# Editing an antibody Fv against an ATP synthase delta/epsilon domain protein

The target is the ATP synthase F1 complex delta/epsilon subunit N-terminal domain-containing protein from the Parcubacteria group.

Target sequence, possibly a single domain: MSSELQLKIISLKEVVYNDYVDSVTLPTKAGEITVLPHHAPLISHLAKGTLRARRRGSEGHPKAFDIQGGFMEITSNSRLTVLLG

Starting Fv, numbered sequentially along each chain: VH: QVQLVQSGAEVKKPGASVKVSCKGSGYTFKDVFVHWVRQAPGQRLEWIGEIKPKSGRARYNQKFKGRVTLTVDISASTAYMELSSLRSEDTAVYYCARESGKLGVIDIWGQGTLVTVSS VL: DVVMTQSPLSLPVTPGEPASISCRSSQSLLLGKKINLLNWYLQKPGQSPQLLIYGASNRASGVPDRFSGSGSGTDFTLKISRVEAEDVGVYYCMQDLEYPLTFGQGTKVEIK

In silico complex, binder last:
Amino acid sequence: MSSELQLKIISLKEVVYNDYVDSVTLPTKAGEITVLPHHAPLISHLAKGTLRARRRGSEGHPKAFDIQGGFMEITSNSRLTVLLG
Amino acid sequence: QVQLVQSGAEVKKPGASVKVSCKGSGYTFKDVFVHWVRQAPGQRLEWIGEIKPKSGRARYNQKFKGRVTLTVDISASTAYMELSSLRSEDTAVYYCARESGKLGVIDIWGQGTLVTVSS
Amino acid sequence: DVVMTQSPLSLPVTPGEPASISCRSSQSLLLGKKINLLNWYLQKPGQSPQLLIYGASNRASGVPDRFSGSGSGTDFTLKISRVEAEDVGVYYCMQDLEYPLTFGQGTKVEIK
């Protein structure tokens, strides 16, 4: 029950996405990473590129967000928060 | 106006289950998290869990370890919390609350449902 | 779990005077050097909680400007510049960074 990964994307103090997802692939300045449930805690700077979130039952059709940069943080309980711009 | 209306007070015996309902109106129910929080007499507020109505996916405070189940009925704009294997220390006011879609914070709370567990 | 600690737990105040409530978290709530995931709620007698402050310092809609929030990281303060009779109740801080979401013990503000 606690294996859910939450993705929350914030832009200009507004939430543009907030849902459970199965994985997130995102461009960090250190390279592309994929975040799964139970990923170790991490803070990183985001590079320009595409963030892709995959949800159960959405085979082949991930939710995509084009980003210009920002920050990400993964907490120990599978919450990924992304600050854009 | 945004409103959450909860079901009425319940009196239960130890070992029973309770199911509290929370009907949302004035916003798009399926799009935002519903949270459940309780407050035992004289105690701090305690987060129970959250559910995203659109998917029915939920996350729980591990303190409740398999005793709580959150569900929704989107067609009725209603969320439910079921707590099983009730103990006297589960006596509390149970709140639902929604998370603002724009701000991403818990902003509107239901009126609360008193659940009393006594033998 | 992130532990939220409030002080004082009881705060009798004289109407018209300022009040200050402290909240400390066991870990930093600052996200991306920009946003503190710390909210304040007021529970008036016989009522459900209501949002006062979000993001440590932003007043919710309809909240009077005598309420202000400040602080960052692990130390946060709620201030009421001039307490009014309608301000009595229990004030809670809450962190929204990590699961489970957790609240402080509450600070009971009452008119003496």

All structures and outcomes here are computed predictions, not measurements, and real binding may differ.

## Round 1: threonine in place of heavy Phe33

For the variant with threonine in place of heavy Phe33, predicted affinity falls sharply relative to the starting baseline. In CDR-H1, the phenylalanine ring rests against target Asn18, Asp19 and Tyr20. With threonine, no reliable binding arrangement emerges, perhaps because a small polar side chain cannot cover that stretch of strand. Phenylalanine stays.

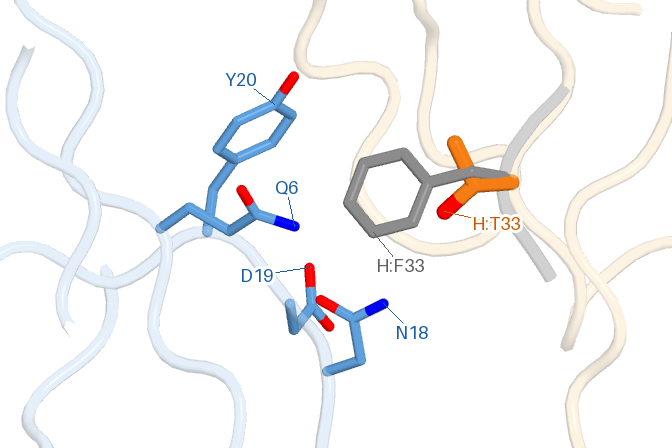
Threonine (orange) in place of heavy Phe33 (gray), overlaid on the baseline pose, with target Gln6, Asn18, Asp19 and Tyr20 in blue. Only one of the repeated predictions is pictured each time, with dashes for its possible hydrogen bonds; only those that persist from model to model count as bonds in the text.

## Round 2: glutamate in place of light Leu101

The binder is modified with glutamate in place of light Leu101, and its predicted affinity rises. The CDR-L3 leucine only grazes target Arg79, whereas glutamate forms a salt bridge with it. Giving that positive charge a partner probably explains the gain, though heavy Arg59 also picks up packing against target Glu4. The edit enters the baseline.

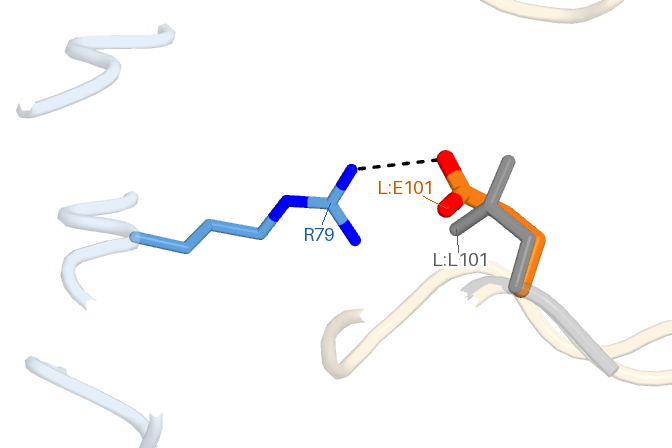
Glutamate in place of light Leu101, beside target Arg79.

## Round 3: tryptophan in place of heavy Phe33

Put tryptophan in place of heavy Phe33 and the Fv ends up a far weaker binder in the model. The packing on target Asn18, Asp19 and Tyr20 gives way to an uncertain placement of the binder. Aromatic character alone seems insufficient, and the larger indole may not fit. The baseline is unchanged.

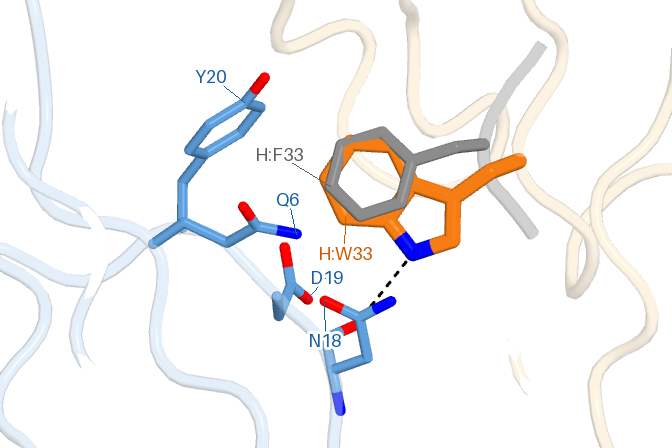
Tryptophan in place of heavy Phe33, with target Gln6, Asn18, Asp19 and Tyr20.

## Round 4: leucine in place of heavy Phe33

With leucine in place of heavy Phe33, computed affinity drops far below the baseline. Again the complex cannot be placed with confidence. Leucine is hydrophobic but has no flat face, so the substitutions together suggest that target Asn18 through Tyr20 suits both the size and shape of a phenyl ring. The edit is dropped.

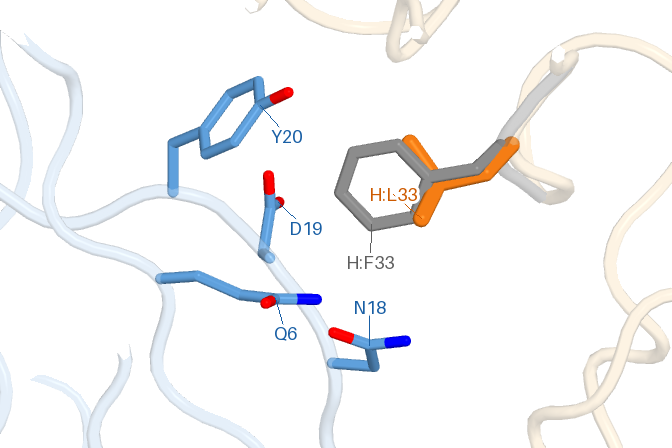
Leucine in place of heavy Phe33, overlaid on the baseline pose near target Gln6, Asn18, Asp19 and Tyr20.

## Round 5: arginine in place of heavy Lys102, leucine in place of heavy Gly104

CDR-H3 takes arginine in place of heavy Lys102 and leucine in place of heavy Gly104, and predicted affinity falls steeply. Arginine preserves the backbone-to-backbone hydrogen bond with target Val15. Leucine packs against target Lys8, Ile10, Val15 and Asn18, but glycine's backbone hydrogen bond to Lys8 disappears, as does the packing of heavy Arg59 on target Glu4.

The added bulk may keep the loop from approaching closely, although the two edits cannot be judged separately. Neither is kept.

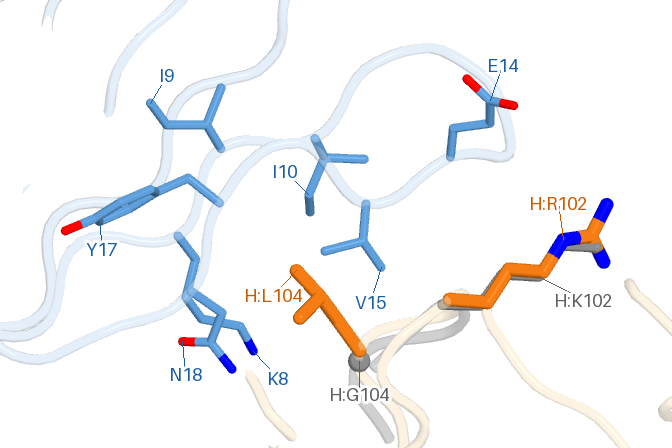
Arginine in place of heavy Lys102 and leucine in place of heavy Gly104, with target residues including Lys8, Ile10, Val15 and Asn18.

## Round 6: threonine in place of heavy Lys30, phenylalanine in place of light Lys33

Swap in threonine in place of heavy Lys30 and phenylalanine in place of light Lys33, and the Fv is predicted to bind more strongly. Neither lysine has a lasting target contact, nor does the threonine. The new CDR-L1 phenylalanine lies against target Phe71. Burying two aromatic surfaces is a plausible source of the gain, but this round does not isolate it. Both edits join the baseline.

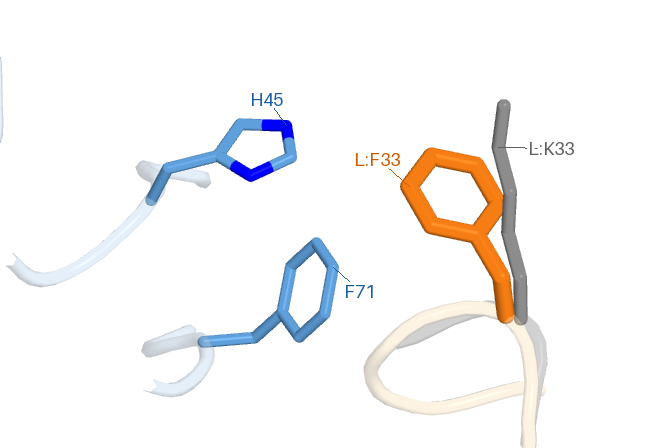
Phenylalanine in place of light Lys33, with target His45 and Phe71.

## Round 7: tryptophan in place of heavy Arg59

For the variant with tryptophan in place of heavy Arg59, modelled affinity stays about level with the baseline. The CDR-H2 arginine hydrogen-bonds to the backbone of target Glu4 and Asn77 and leans on Tyr20. Tryptophan instead packs against target Ser2, Glu4 and Ser78, keeping the hydrogen bond from its own backbone to Tyr20.

Elsewhere, heavy Lys102 gains a salt bridge with target Glu14, light Leu31 shifts from target Leu83 to Glu73, and CDR-L3 loses some packing. Gains and losses appear to cancel, and arginine stays.

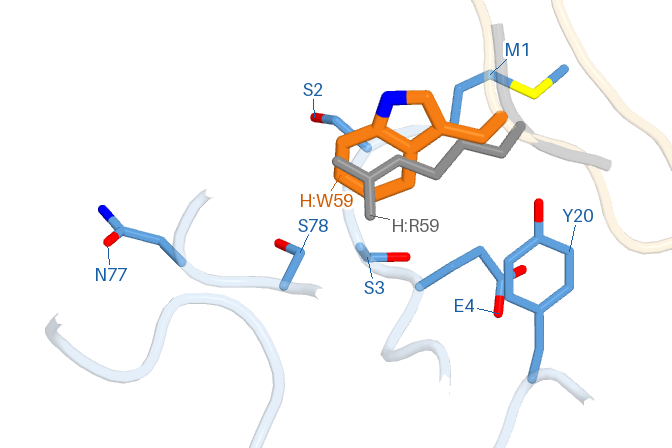
Tryptophan in place of heavy Arg59, with target residues including Ser2, Glu4, Tyr20, Asn77 and Ser78.

## Round 8: threonine in place of light Glu98, aspartate in place of light Glu101

The binder receives threonine in place of light Glu98 and aspartate in place of light Glu101, and its expected affinity falls sharply. In the baseline, light Glu98 packs against target Thr75 and hydrogen-bonds to Asn77, while light Glu101 pairs with target Arg79. The variant yields no dependable complex. Shorter side chains may reach these partners less well, but either edit could be responsible. Both are discarded.

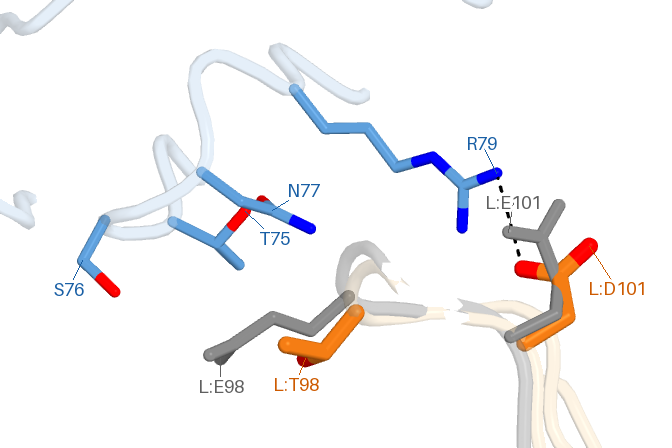
Threonine in place of light Glu98 and aspartate in place of light Glu101, with target Thr75, Ser76, Asn77 and Arg79.

## Round 9: threonine in place of light Tyr99

Put threonine in place of light Tyr99 and the prediction is a weaker binder. Threonine retains the packing and backbone hydrogen bond with target Asn77. It loses tyrosine's hydrogen bond to target Gln6 and its packing on Gln6 and Arg79, probably for lack of reach. Heavy Arg59 now bonds to target Gln6 but also sits near the like-charged target Arg79, a possible further cost. Tyrosine stays.

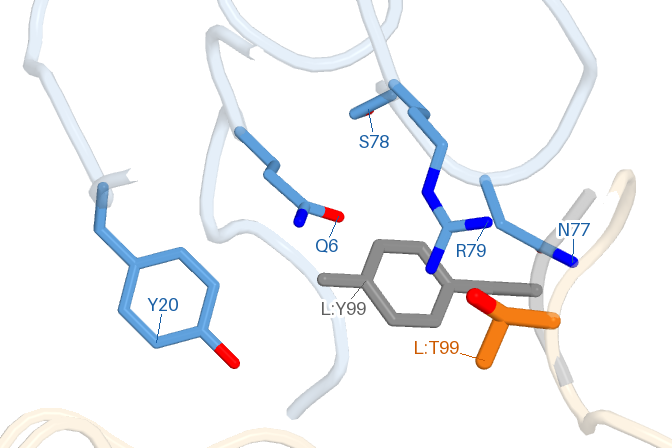
Threonine in place of light Tyr99, with target Gln6, Tyr20, Asn77, Ser78 and Arg79.

## Round 10: glutamine in place of heavy Arg57, valine in place of light Phe33

With glutamine in place of heavy Arg57 and valine in place of light Phe33, predicted affinity sinks far below the baseline. Arginine forms salt bridges with target Glu4 and Asp22, despite lying near target Arg56. Neutral glutamine avoids that like charge, but offers only a hydrogen bond to target Glu4 and packing on Tyr20. Valine, meanwhile, scarcely reaches target Phe71.

Both losses may matter, and new contacts from light Asp96 and Leu97 to target Arg79 evidently do not compensate. Neither edit is retained.

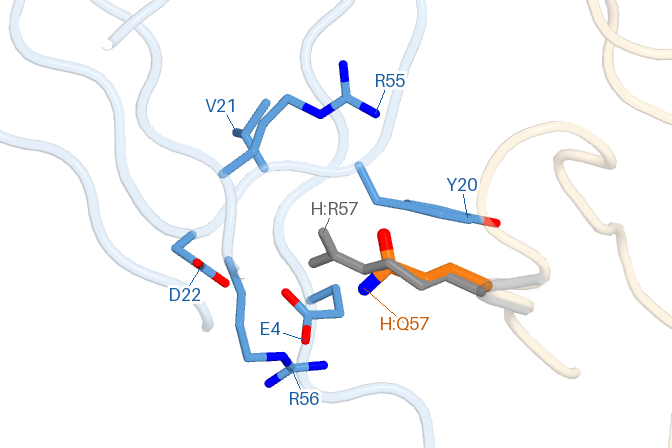
Glutamine in place of heavy Arg57, with target residues including Glu4, Tyr20, Asp22 and Arg56.

## Round 11: threonine in place of light Glu101

The binder is modified with threonine in place of light Glu101, and its computed affinity falls. Threonine makes no persistent target contact, so this position's salt bridge to target Arg79 is gone. Light Asp96 takes up a bridge to that arginine, while light Tyr99 loses its packing on target Gln6. Together with round 2, this suggests that a negative charge is useful at light position 101 specifically. Glutamate stays.

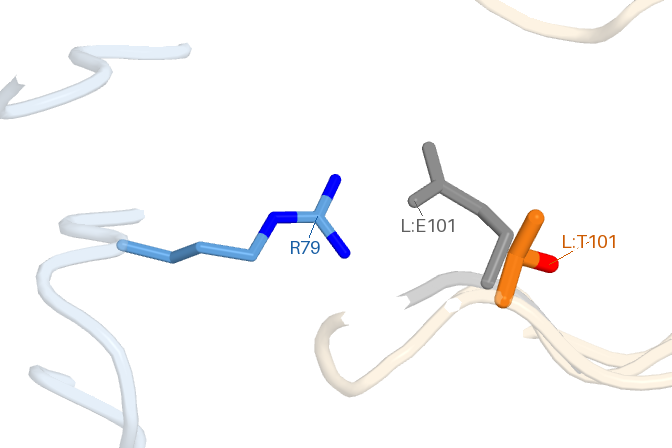
Threonine in place of light Glu101, beside target Arg79.

## Round 12: histidine in place of light Lys34

Swap in histidine in place of light Lys34 and the Fv is expected to bind more weakly. Lysine rests against target Leu83, presumably through its long aliphatic stem, whereas histidine finds no stable partner. However, heavy Lys102 gains a salt bridge to target Glu14 and light Leu31 gains packing on target Glu73, so the contacts do not clearly explain the decline. The baseline stands.

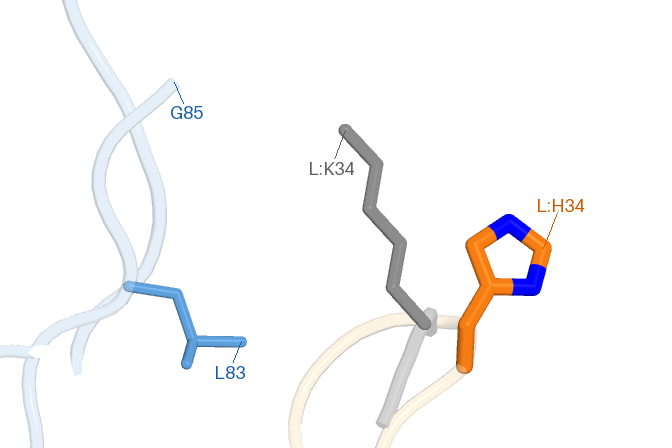
Histidine in place of light Lys34, with target Leu83 and Gly85.

## Round 13: tryptophan in place of heavy Glu99

For the variant with tryptophan in place of heavy Glu99, predicted affinity falls steeply relative to the baseline. The CDR-H3 glutamate hydrogen-bonds to target Asn18, while the variant has no trustworthy docking arrangement. An indole cannot accept hydrogen bonds as a carboxylate does, and it may also crowd the site. The edit is dropped.

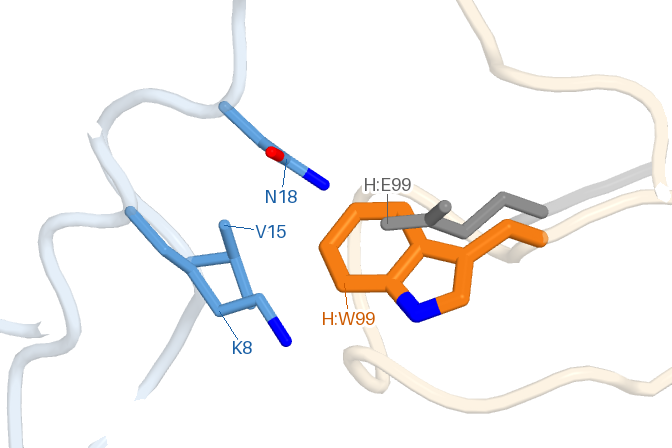
Tryptophan in place of heavy Glu99, with target Lys8, Val15 and Asn18.

## Round 14: asparagine in place of heavy Arg59

The binder takes asparagine in place of heavy Arg59, and its modelled affinity drops sharply. Arginine spans target Glu4, Tyr20 and Asn77, but with asparagine the binder's position becomes uncertain. Since neutral tryptophan is tolerated here, lost size and reach are a likelier cause than lost charge. Arginine remains.

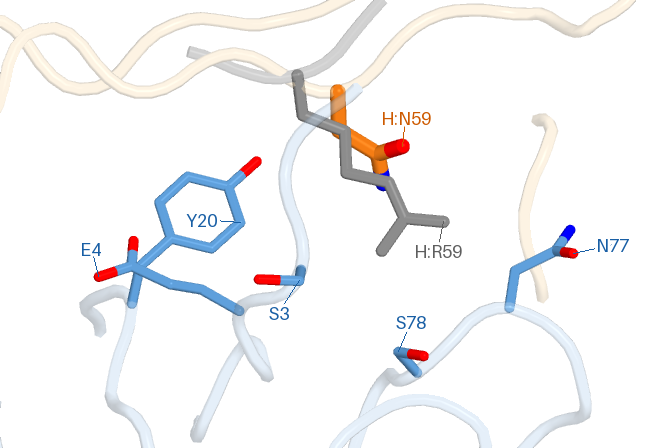
Asparagine in place of heavy Arg59, with target Ser3, Glu4, Tyr20, Asn77 and Ser78.

## Round 15: tyrosine in place of light Leu97

Put tyrosine in place of light Leu97 and the Fv ends up a stronger binder in the prediction. Leucine only brushes target Glu73, Thr75 and Arg79. Tyrosine packs against Glu73 and Thr75 and hydrogen-bonds to Glu73, so a longer ring with a polar tip seems well suited to this polar surface.

Light Glu98 also gains hydrogen bonds to target Thr75 and the Ser76 backbone. Light Leu31 adds packing on target Glu73, while light Lys34 lets go of target Leu83, suggesting that this last contact is dispensable. The edit enters the baseline.

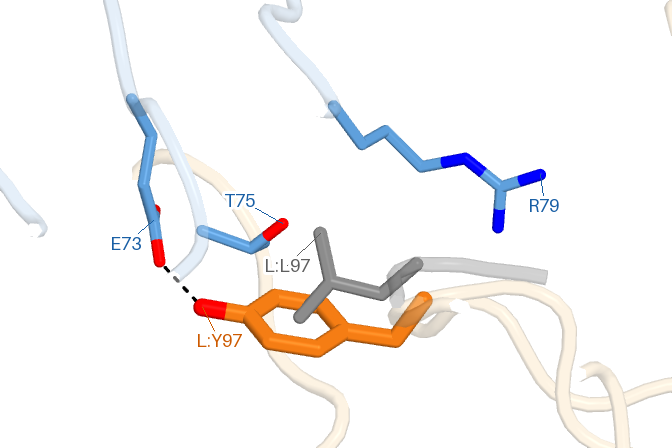
Tyrosine in place of light Leu97, with target Glu73, Thr75 and Arg79.

## Round 16: glutamate in place of light Tyr99, aspartate in place of light Glu101

With glutamate in place of light Tyr99 and aspartate in place of light Glu101, computed affinity falls far below the baseline. The new glutamate holds on to target Asn77 but loses Gln6 and Arg79, while aspartate preserves the salt bridge to Arg79. Light Glu98 loses hydrogen bonds along target Thr75 through Asn77, though heavy Lys52 gains packing on target Tyr20.

Round 9 makes the missing tyrosine a likely contributor, but aspartate may add to the cost. Neither edit is kept.

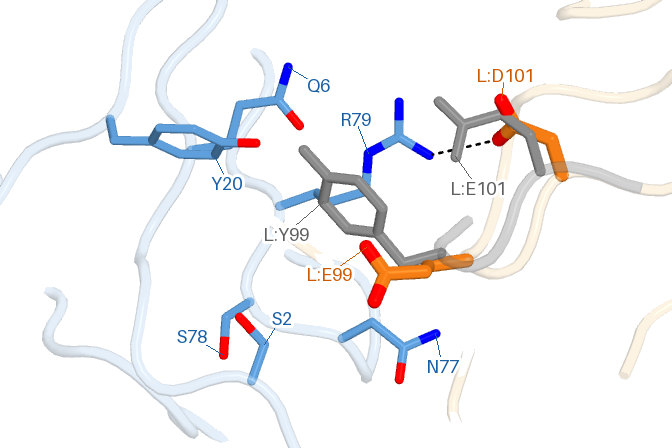
Glutamate in place of light Tyr99 and aspartate in place of light Glu101, with target residues including Gln6, Asn77 and Arg79.

## The resulting design

The best design is the baseline from round 15. It carries threonine in place of heavy Lys30, phenylalanine in place of light Lys33, tyrosine in place of light Leu97 and glutamate in place of light Leu101. It is predicted to bind far better than the starting Fv, with a confidently modelled interface.

Final sequence: VH: QVQLVQSGAEVKKPGASVKVSCKGSGYTFTDVFVHWVRQAPGQRLEWIGEIKPKSGRARYNQKFKGRVTLTVDISASTAYMELSSLRSEDTAVYYCARESGKLGVIDIWGQGTLVTVSS VL: DVVMTQSPLSLPVTPGEPASISCRSSQSLLLGFKINLLNWYLQKPGQSPQLLIYGASNRASGVPDRFSGSGSGTDFTLKISRVEAEDVGVYYCMQDYEYPETFGQGTKVEIK

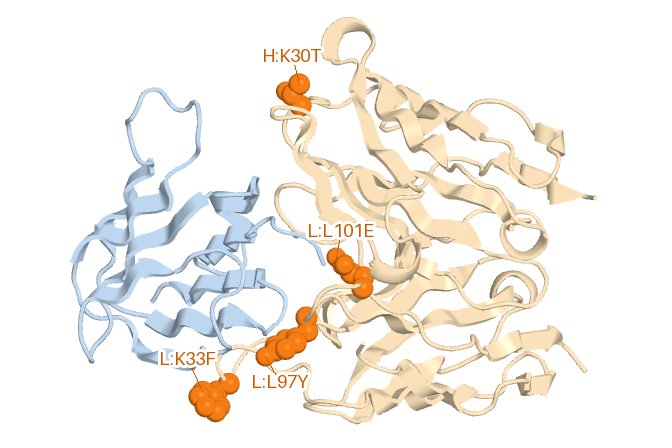
The whole final complex, with the target pale blue, the binder pale orange and the side chains that differ from the start as orange spheres.

## What this target wants from a binder

On the heavy chain, the predictions favor keeping the original contacts. Phe33 covers target Asn18 through Tyr20, Glu99 hydrogen-bonds to target Asn18, and position 59 needs a large side chain, with arginine and tryptophan about equal. Paired edits also suggest keeping heavy Arg57 for target Glu4 and Asp22, and heavy Gly104 for its backbone bond to target Lys8. Heavy Glu50 and Lys52 hydrogen-bond to target Tyr20 and Asn18 respectively, but are untested.

On the light chain, the predictions favor side chains that reach and complement their partners: Glu101 for target Arg79, Tyr97 for target Glu73 and Thr75, and Tyr99 for target Gln6, Asn77 and Arg79. Light Phe33 against target Phe71 probably helps, though it is never tested alone.

The predictions disfavor threonine, leucine or tryptophan at heavy 33, tryptophan at heavy 99, short side chains at heavy 59 or light 99, histidine at light 34 and neutral residues at light 101. Aspartate at light 101 and leucine at heavy 104 are also suspect, although each appears only alongside another edit.